Substitutions in a nanobody designed against Piscirickettsia CspA

The target is the cold shock protein CspA from Piscirickettsia, a member of a family of small proteins that bind single-stranded nucleic acids. The site is a face of β-strands rich in aromatic residues, together with its bordering loops. All structures and changes in binding reported here come from computer prediction, with no laboratory measurement.

Target sequence: MADGFVKWFNNETGFGYITPQDGGDDIFVHRSGFDPQAQIQALTTHQKVSYSIHKDTSGTPYAADVILIEDNNDTS

Starting nanobody (VHH): QVQLVESGGGVVQPGRSLRLSCAASGSSGFVLTIGWYRQAPGKQRELVASIKTLSGEINYADSVKGRFTISRDNSKNTMYLQMNSLKPEDTAVYYCYARIALNYPEESGGIKDYWGQGTQVTVSS

Predicted starting complex, target first:
Amino acid sequence: MADGFVKWFNNETGFGYITPQDGGDDIFVHRSGFDPQAQIQALTTHQKVSYSIHKDTSGTPYAADVILIEDNNDTS
Amino acid sequence: QVQLVESGGGVVQPGRSLRLSCAASGSSGFVLTIGWYRQAPGKQRELVASIKTLSGEINYADSVKGRFTISRDNSKNTMYLQMNSLKPEDTAVYYCYARIALNYPEESGGIKDYWGQGTQVTVSS
């Protein structure tokens, strides 16, 4: 498990990127990678998340089992 | 940036085979979809075959099912279209295609579509 911050996420396309807390390259996240128990419909910029790093068949990393560990919903 | 370069097109007789190749370079981001489209004169560009990377789903146009096979060599960033039992109606310009999720939240939500320049396939007796 790793921690990071949502860099951006687009609700229409269902994907975005997470900036890892401990450094390294930003990591791709798609809504299919959300933990189903977490009841996440979307992510917003600056939310803190915990995730597992998975790799596709070409070795490209992506975030899976994503959960919120801090609620940073907008201020509306 | 991503560049796609097709090769393997040509003129063949009906019933013969061709293999198209598509080499990708300069890629960054996460590849969502790769595939082949074709466009015959006076017609709209149509999907021939595609692979969705997250699900592994492969789709073929009904007109090519059982005759064409899409495949990928991830170690060389190369995609192939094996075209068997070619028919005159397969005559078209074939385009390599990639849809990529970029780490830039620009217009289009970070999705960018890349097209090759096309390679001509002509099937005639």

Residues are numbered sequentially along each chain, not by an antibody scheme, and all substitutions are in the binder. Initially, the binder's CDR1 and CDR2 meet the region around target F28, while CDR3 lies across target W8, F15 and Y17. Each mutant is made from, and compared with, the best design so far.

Mutant 1. F30W, S108Q and I111V are combined. In CDR1, F30 rests against target F28, D56, T60 and Y62; in CDR3, I111 meets target T13 and F15, and S108 has no stable partner. The modelled interaction gets weaker. No reliable binding position emerges, so a bulkier ring at 30 and a shorter side chain at 111 are only possible causes.

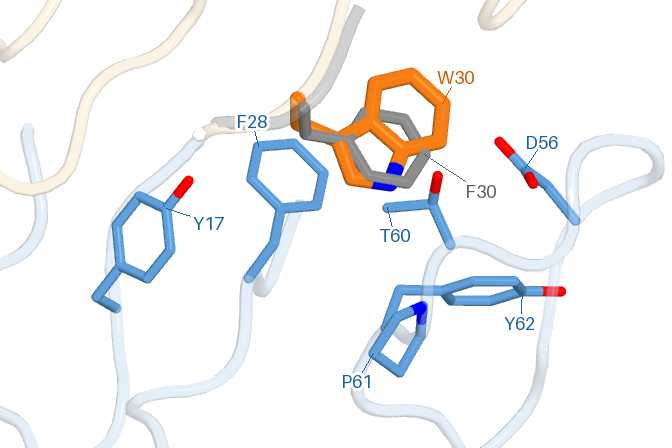
F30W with target Y17, F28, D56, T60, P61 and Y62; in the close-ups, old side chains are gray, new ones orange and target residues blue. Only one of the repeated predictions is pictured each time, with dashes for its possible hydrogen bonds; the text follows the consensus of the predictions, so the two can differ.

Mutant 2. F30Q replaces the same ring with an amide, and P105L alters a CDR3 proline that lies against target W8. The pair is expected to reduce affinity. Q30 keeps target F28 and hydrogen bonds to target D56 and, through a backbone group, Y17. L105 still meets target W8, and binder T53 gains backbone hydrogen bonds with target T57. The lost contacts with target T60 and Y62, or the lost rigidity of proline, may outweigh these bonds.

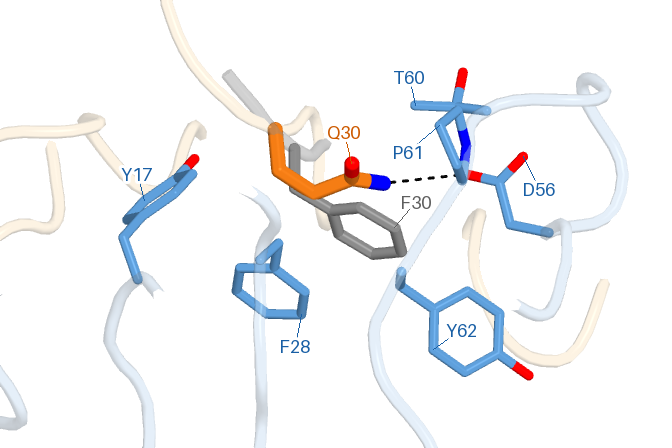
F30Q with target Y17, F28, D56, T60, P61 and Y62.

Mutant 3. L102F and G110L enlarge two CDR3 residues that graze target W8 and F15, with L102 also brushing target Y17. Predicted binding is much weaker. The complex is too uncertain to read contacts from, but the loop may lack room for added bulk beside these rings.

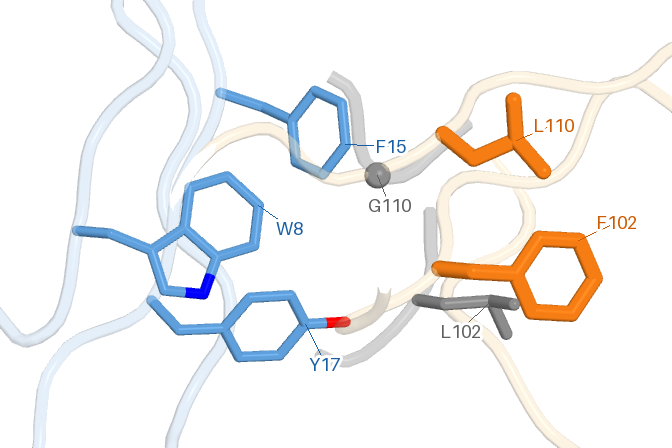
L102F and G110L with target W8, F15 and Y17.

Mutant 4. F30V removes the ring next to target F28. It is paired with N103F, at a CDR3 asparagine that hydrogen bonds to target K7, W8 and D26 and leans on target K7 and Y17. The modelled interaction weakens sharply, leaving no dependable arrangement. A phenylalanine side chain cannot form those hydrogen bonds, which may contribute.

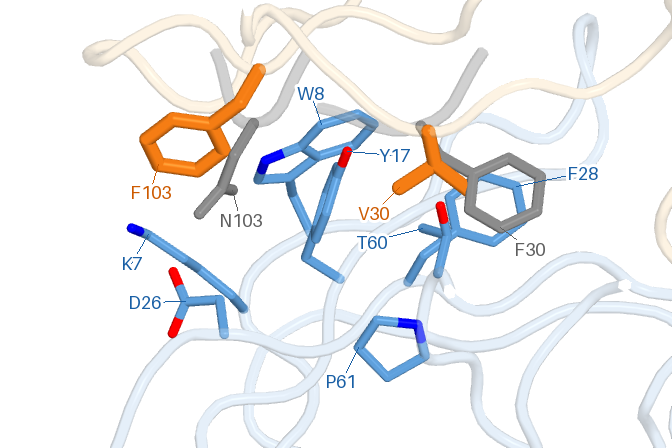
F30V and N103F with target K7, W8, Y17, D26, F28, T60 and P61.

Mutant 5. F30P and N103R change the same two residues, the ring at target F28 and the amide among target K7, W8 and D26. A large reduction in affinity is expected, and the binder again cannot be placed with confidence. Proline constrains the CDR1 backbone, and arginine may be too long for the asparagine's site, with its charge near target K7.

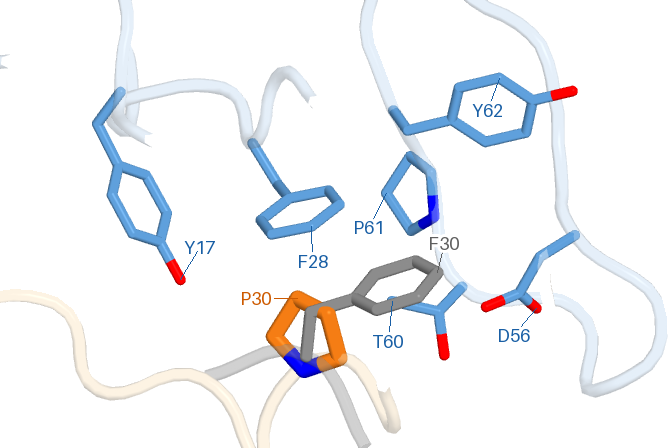
F30P with target Y17, F28, D56, T60, P61 and Y62.

Mutant 6. F30H is combined with T33I and Y104K. F30 contacts target F28, D56, T60 and Y62, whereas T33 has no stable partner and Y104 only skims target W8. The modelled interaction gets stronger, and all three substitutions are carried forward. Binder H30 lies against target F28 and T60 and hydrogen bonds to target D56; I33 and K104 add no contacts. Binder T53 and N74 gain backbone-mediated hydrogen bonds with target T57. Histidine plausibly suits a spot that is both aromatic and acidic by offering a flat ring with a hydrogen-bond donor, although its contribution is not isolated.

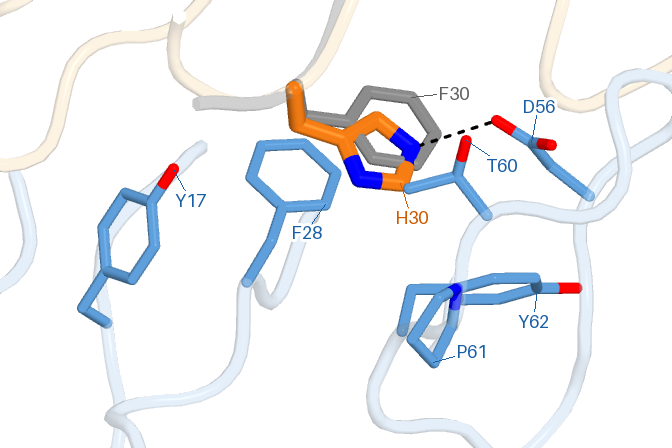
F30H with target Y17, F28, D56, T60, P61 and Y62.

Mutant 7. T53N changes the CDR2 residue now bonded to target T57, and G110Y replaces the glycine at the edge of target W8 and F15. Together they are expected to reduce affinity greatly. No trustworthy complex is obtained. As in mutant 3, a large side chain at 110 may crowd the aromatic face.

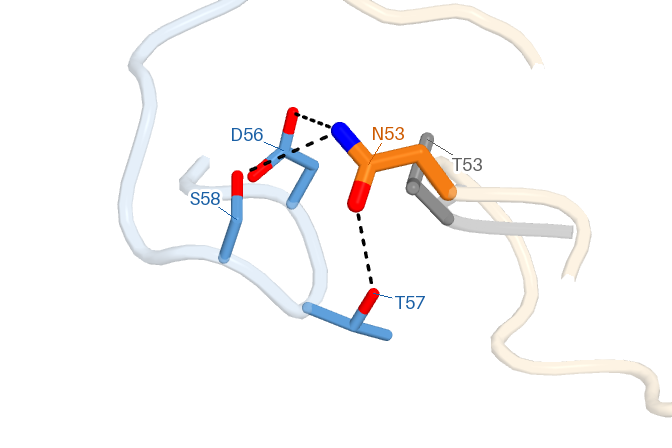
T53N with target D56, T57 and S58.

Mutant 8. The substitutions are L32H, G56A and G110L. Binder L32 sits against target F28, G56 grazes target T57, and G110 borders target W8 and F15. The modelled interaction gets much weaker, and the binder's position is unresolved. A polar ring may suit the hydrophobic contact at 32 poorly, but this mutant also shares the loss of G110 with mutants 3 and 7.

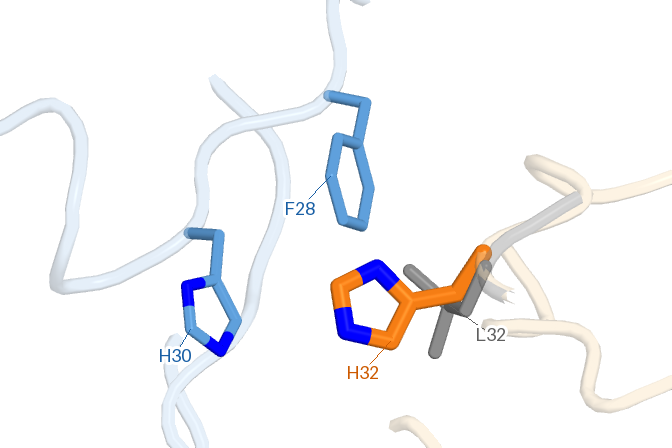
L32H with target F28 and H30.

Mutant 9. I100V and E107V alter two CDR3 residues, neither in steady contact with the target. The pair is expected to enhance affinity, and this becomes the best design so far. Neither valine gains a stable partner, so direct contacts do not explain the result. An effect on the shape of the loop or its charge is possible.

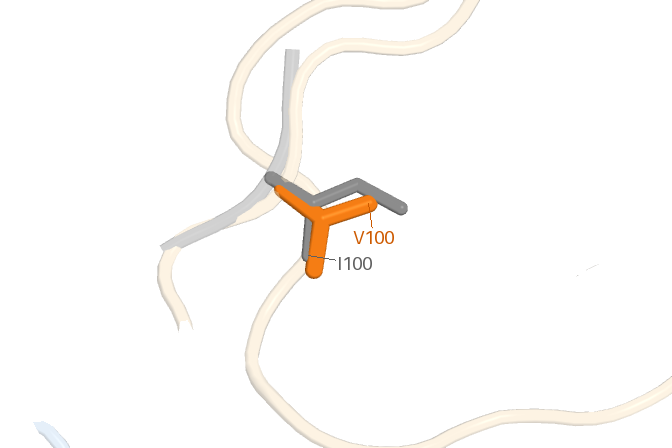
I100V, with no target residue near enough to be drawn.

Mutant 10. S55D, L102P and P105S are made together. S55 brushes target T57, L102 lightly meets target W8, F15 and Y17, and P105 rests on target W8. Predicted affinity falls steeply. S105 loses the tryptophan contact, while D55 and P102 remain marginal. Binder H30 and N103 gain hydrogen bonds to target Y17 and K7, respectively. Moving the proline may reshape CDR3 and cost more than these bonds return.

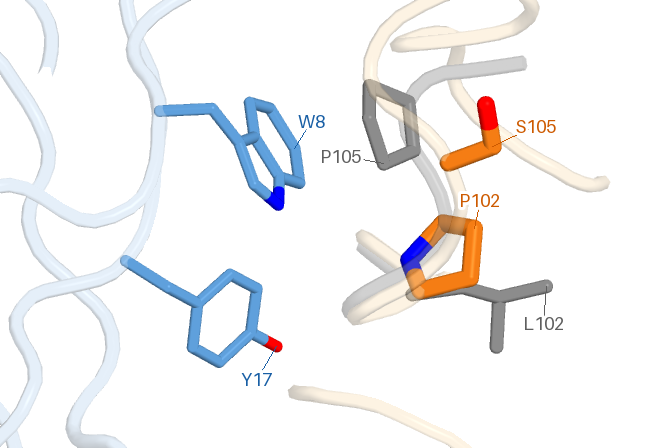
L102P and P105S with target W8 and Y17.

Mutant 11. S55N and G56R change two CDR2 residues on the fringe of target T57, and I111L changes the residue covering target T13 and F15. The modelled interaction is far weaker. L111 keeps its partners, N55 loses touch, R56 settles against target T57, and binder H30 gains packing with target D56 and Y62. However, target T57 loses its backbone-to-backbone bond with binder T53 and its packing with framework R72, suggesting that CDR2 is displaced.

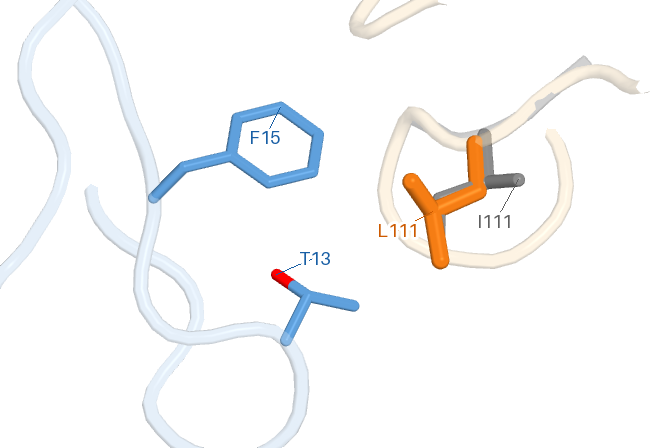
I111L with target T13 and F15.

Mutant 12. G29R and G56R put arginines in place of glycines that just reach target Y17 and T57, respectively. This is expected to reduce affinity substantially. R29 only grazes target T60, and R56 has no stable partner. Binder H30 trades its bond to target D56 for one to the backbone of target P61 and packing with Y62, while binder T53 loses its bonds to target T57. The glycines may permit loop shapes that larger residues disfavor.

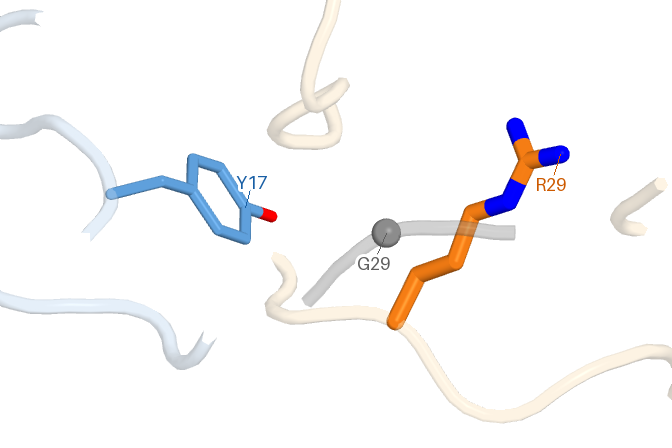
G29R with target Y17.

Mutant 13. G29I, L32F and T53E are combined. G29 skims target Y17, L32 now contacts both target F15 and F28, and T53 bonds to target T57. The modelled interaction weakens greatly. F32 keeps the same partners, but I29 merely brushes target T60, and E53 no longer bonds to target T57. Binder N74 trades its bond to target T57 for packing and loses target S58, and binder L54 loses target Y62. Loosening along the target's T57 loop is a likely cause.

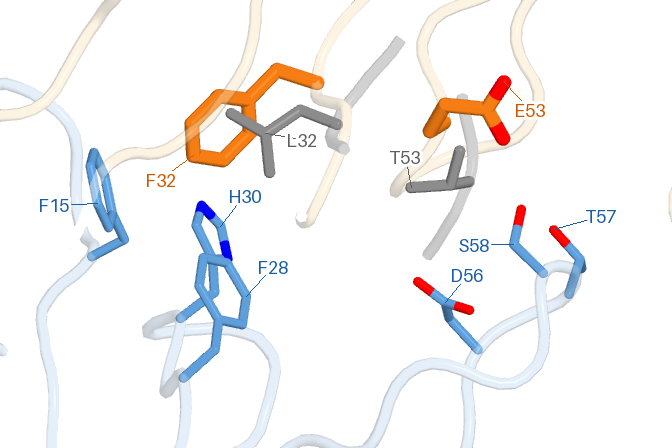
L32F and T53E with target F15, F28, H30, D56, T57 and S58.

Mutant 14. H30F restores the starting ring, alongside T53I and N103D. Binder H30 bonds to target D56, T53 to target T57, and N103 to target W8 and D26. A large loss of affinity is predicted. F30 contacts target F28, T60 and Y62 without the hydrogen bond, and I53 only grazes target D56. Binder R72 loses target T57, although N74 gains contacts there. D103 keeps the bond to target W8 and forms a salt bridge with target K7, but it sits close to target D26, where repulsion may offset that gain.

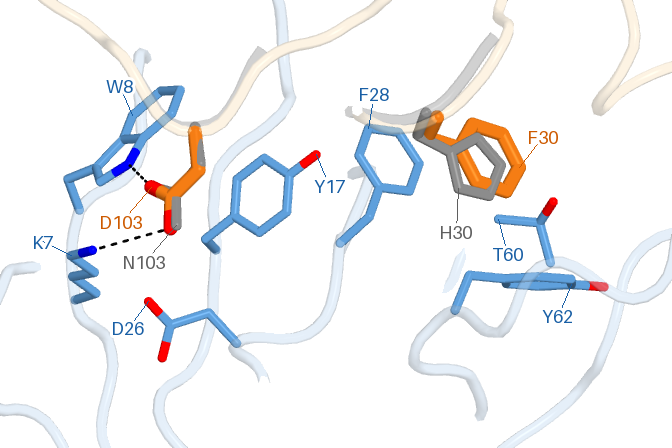
H30F and N103D with target K7, W8, Y17, D26, F28, T60 and Y62.

Mutant 15. G29D, G56Y and G109E replace three glycines. G29 is in light contact with target Y17, G56 with target T57, and CDR3 G109 with target W8, N10, T13 and F15. The modelled interaction gets much weaker. D29 and Y56 find no stable partners, E109 approaches the like charge of target E12, and binder T53 loses its bonds to target T57. Both repulsion and altered loop shape could contribute.

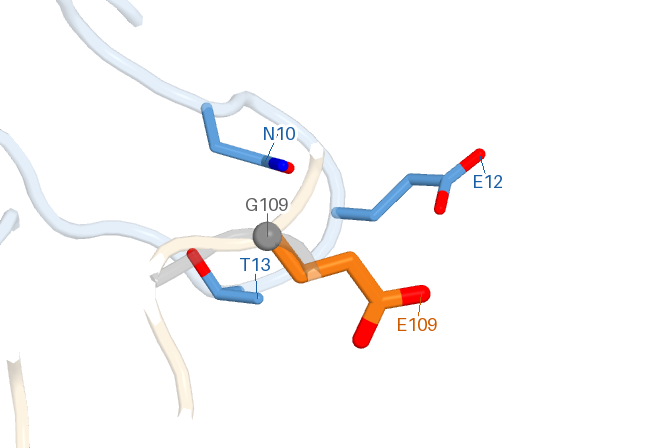
G109E with target N10, E12 and T13.

Mutant 16. T53G removes the side chain of the residue bonded to target T57. It comes with S55N, near the same threonine, and I111L, over target T13 and F15. The combination is expected to reduce affinity. G53 keeps the hydrogen bonds, indicating that they do not require threonine, and N55 and L111 keep their predecessors' contacts. Binder H30 gains packing with target D56 and Y62, while R72 loses packing with target T57. The drop is smaller than in mutant 11, perhaps because G56 and the backbone pairing survive.

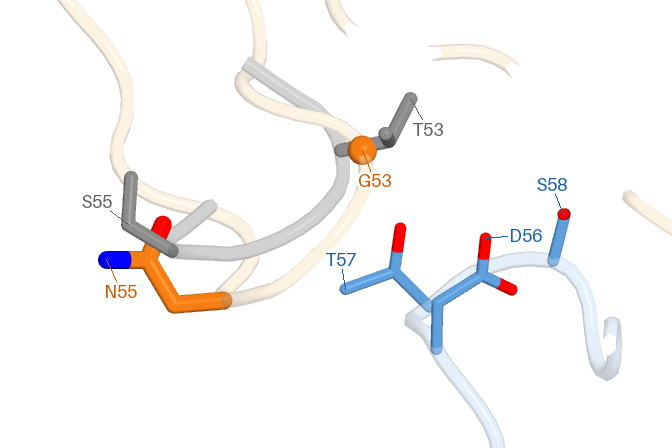
T53G and S55N with target D56, T57 and S58.

Mutant 17. L54F enlarges a CDR2 leucine that meets target F28, H30 and Y62, and G109R replaces the glycine bordering target W8, N10, T13 and F15. Modelled binding weakens markedly. F54 keeps target H30 and Y62 but loses F28. R109 contacts target T13 and forms a salt bridge with target E12. With both charges at 109 appearing in much weaker mutants, glycine may matter more there than charge pairing, although the lost F28 contact could also explain the result.

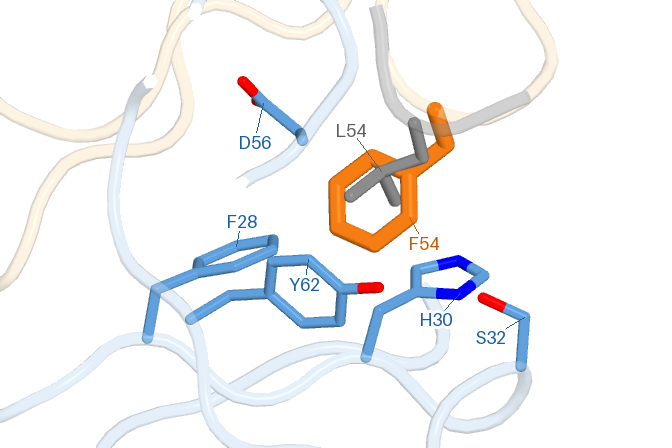
L54F with target F28, H30, S32, D56 and Y62.

Mutant 18. G56I, L102A and G109I change residues with only slight contacts: G56 with target T57, L102 with target W8, F15 and Y17, and G109 around target N10 and T13. Affinity is expected to fall greatly. The binder has no credible placement, so the cause is uncertain, though branched side chains may distort turns that rely on glycine.

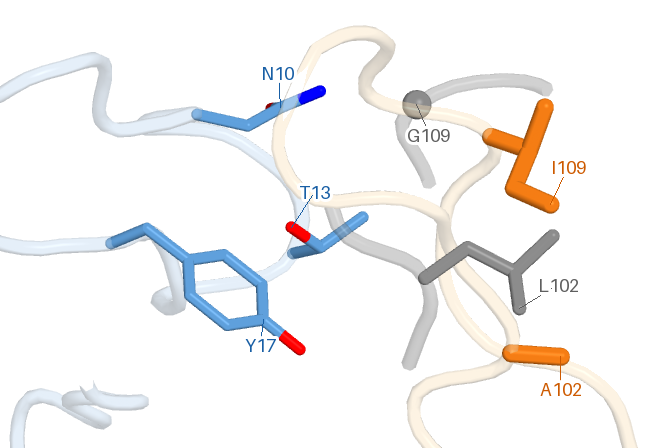
G109I and L102A with target N10, T13 and Y17.

Mutant 19. H30F and N103D are made with T53 intact, replacing the histidine bonded to target D56 and the asparagine bonded to target W8 and D26. The modelled interaction gets far weaker, so the pair produces a large loss even without the T53I of mutant 14. F30 regains its starting contacts, and D103 again pairs with target K7 while lying near target D26. Binder T53 nevertheless loses its bonds to target T57, suggesting that these positions influence how the whole binder sits.

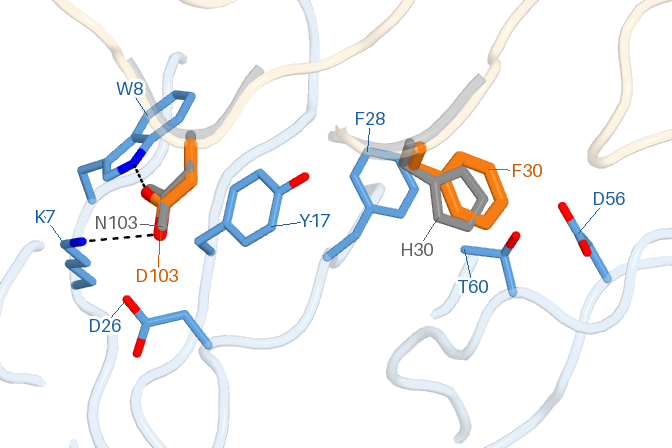
H30F and N103D with target K7, W8, Y17, D26, F28, D56 and T60.

The best design overall is mutant 9, which carries F30H, T33I, I100V, Y104K and E107V. Its modelled interaction is much stronger than that of the starting design, and the interface is predicted with moderate confidence.

Final sequence: QVQLVESGGGVVQPGRSLRLSCAASGSSGHVLIIGWYRQAPGKQRELVASIKTLSGEINYADSVKGRFTISRDNSKNTMYLQMNSLKPEDTAVYYCYARVALNKPEVSGGIKDYWGQGTQVTVSS

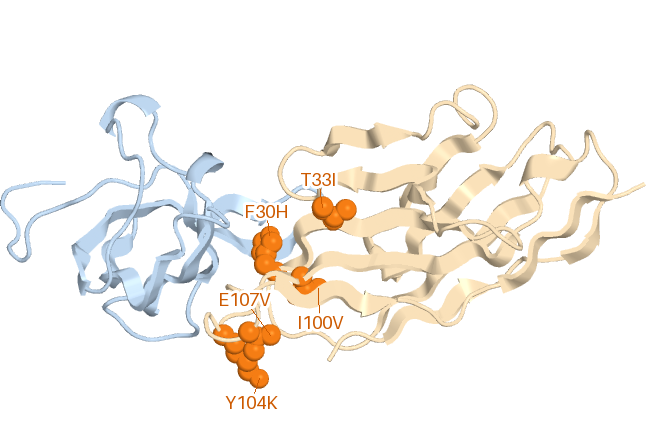
The final complex, with the target pale blue, the binder pale orange and the side chains that differ from the start shown as orange spheres.

The predictions favor a binder that covers the target's aromatic face with compact hydrophobic side chains. Binder L32 and A101 meet target F15 and F28, L54 meets target F28, H30 and Y62, P105 rests on target W8, and I111 covers target T13 and F15. Hydrogen bonds accompany this packing. The favored residue at binder position 30 is histidine, a ring able to bond to target D56, and at 103 it is a neutral asparagine bonded to target W8 and D26. Binder A101 also makes a backbone hydrogen bond with target Y17, while the T53 backbone and framework R72 and N74 hold the target's T57–S58 loop.

Because every mutant combines substitutions, preferences at single positions remain inferences. The predictions argue against replacing the binder's glycines at 29, 56, 109 and 110, removing P105, enlarging L32 or L54, and placing acidic side chains beside target D26 or E12. They favor preserving the loop shapes and the backbone pairing with target T57 over adding a salt bridge, since the mutants that gain one are all predicted to bind much more weakly.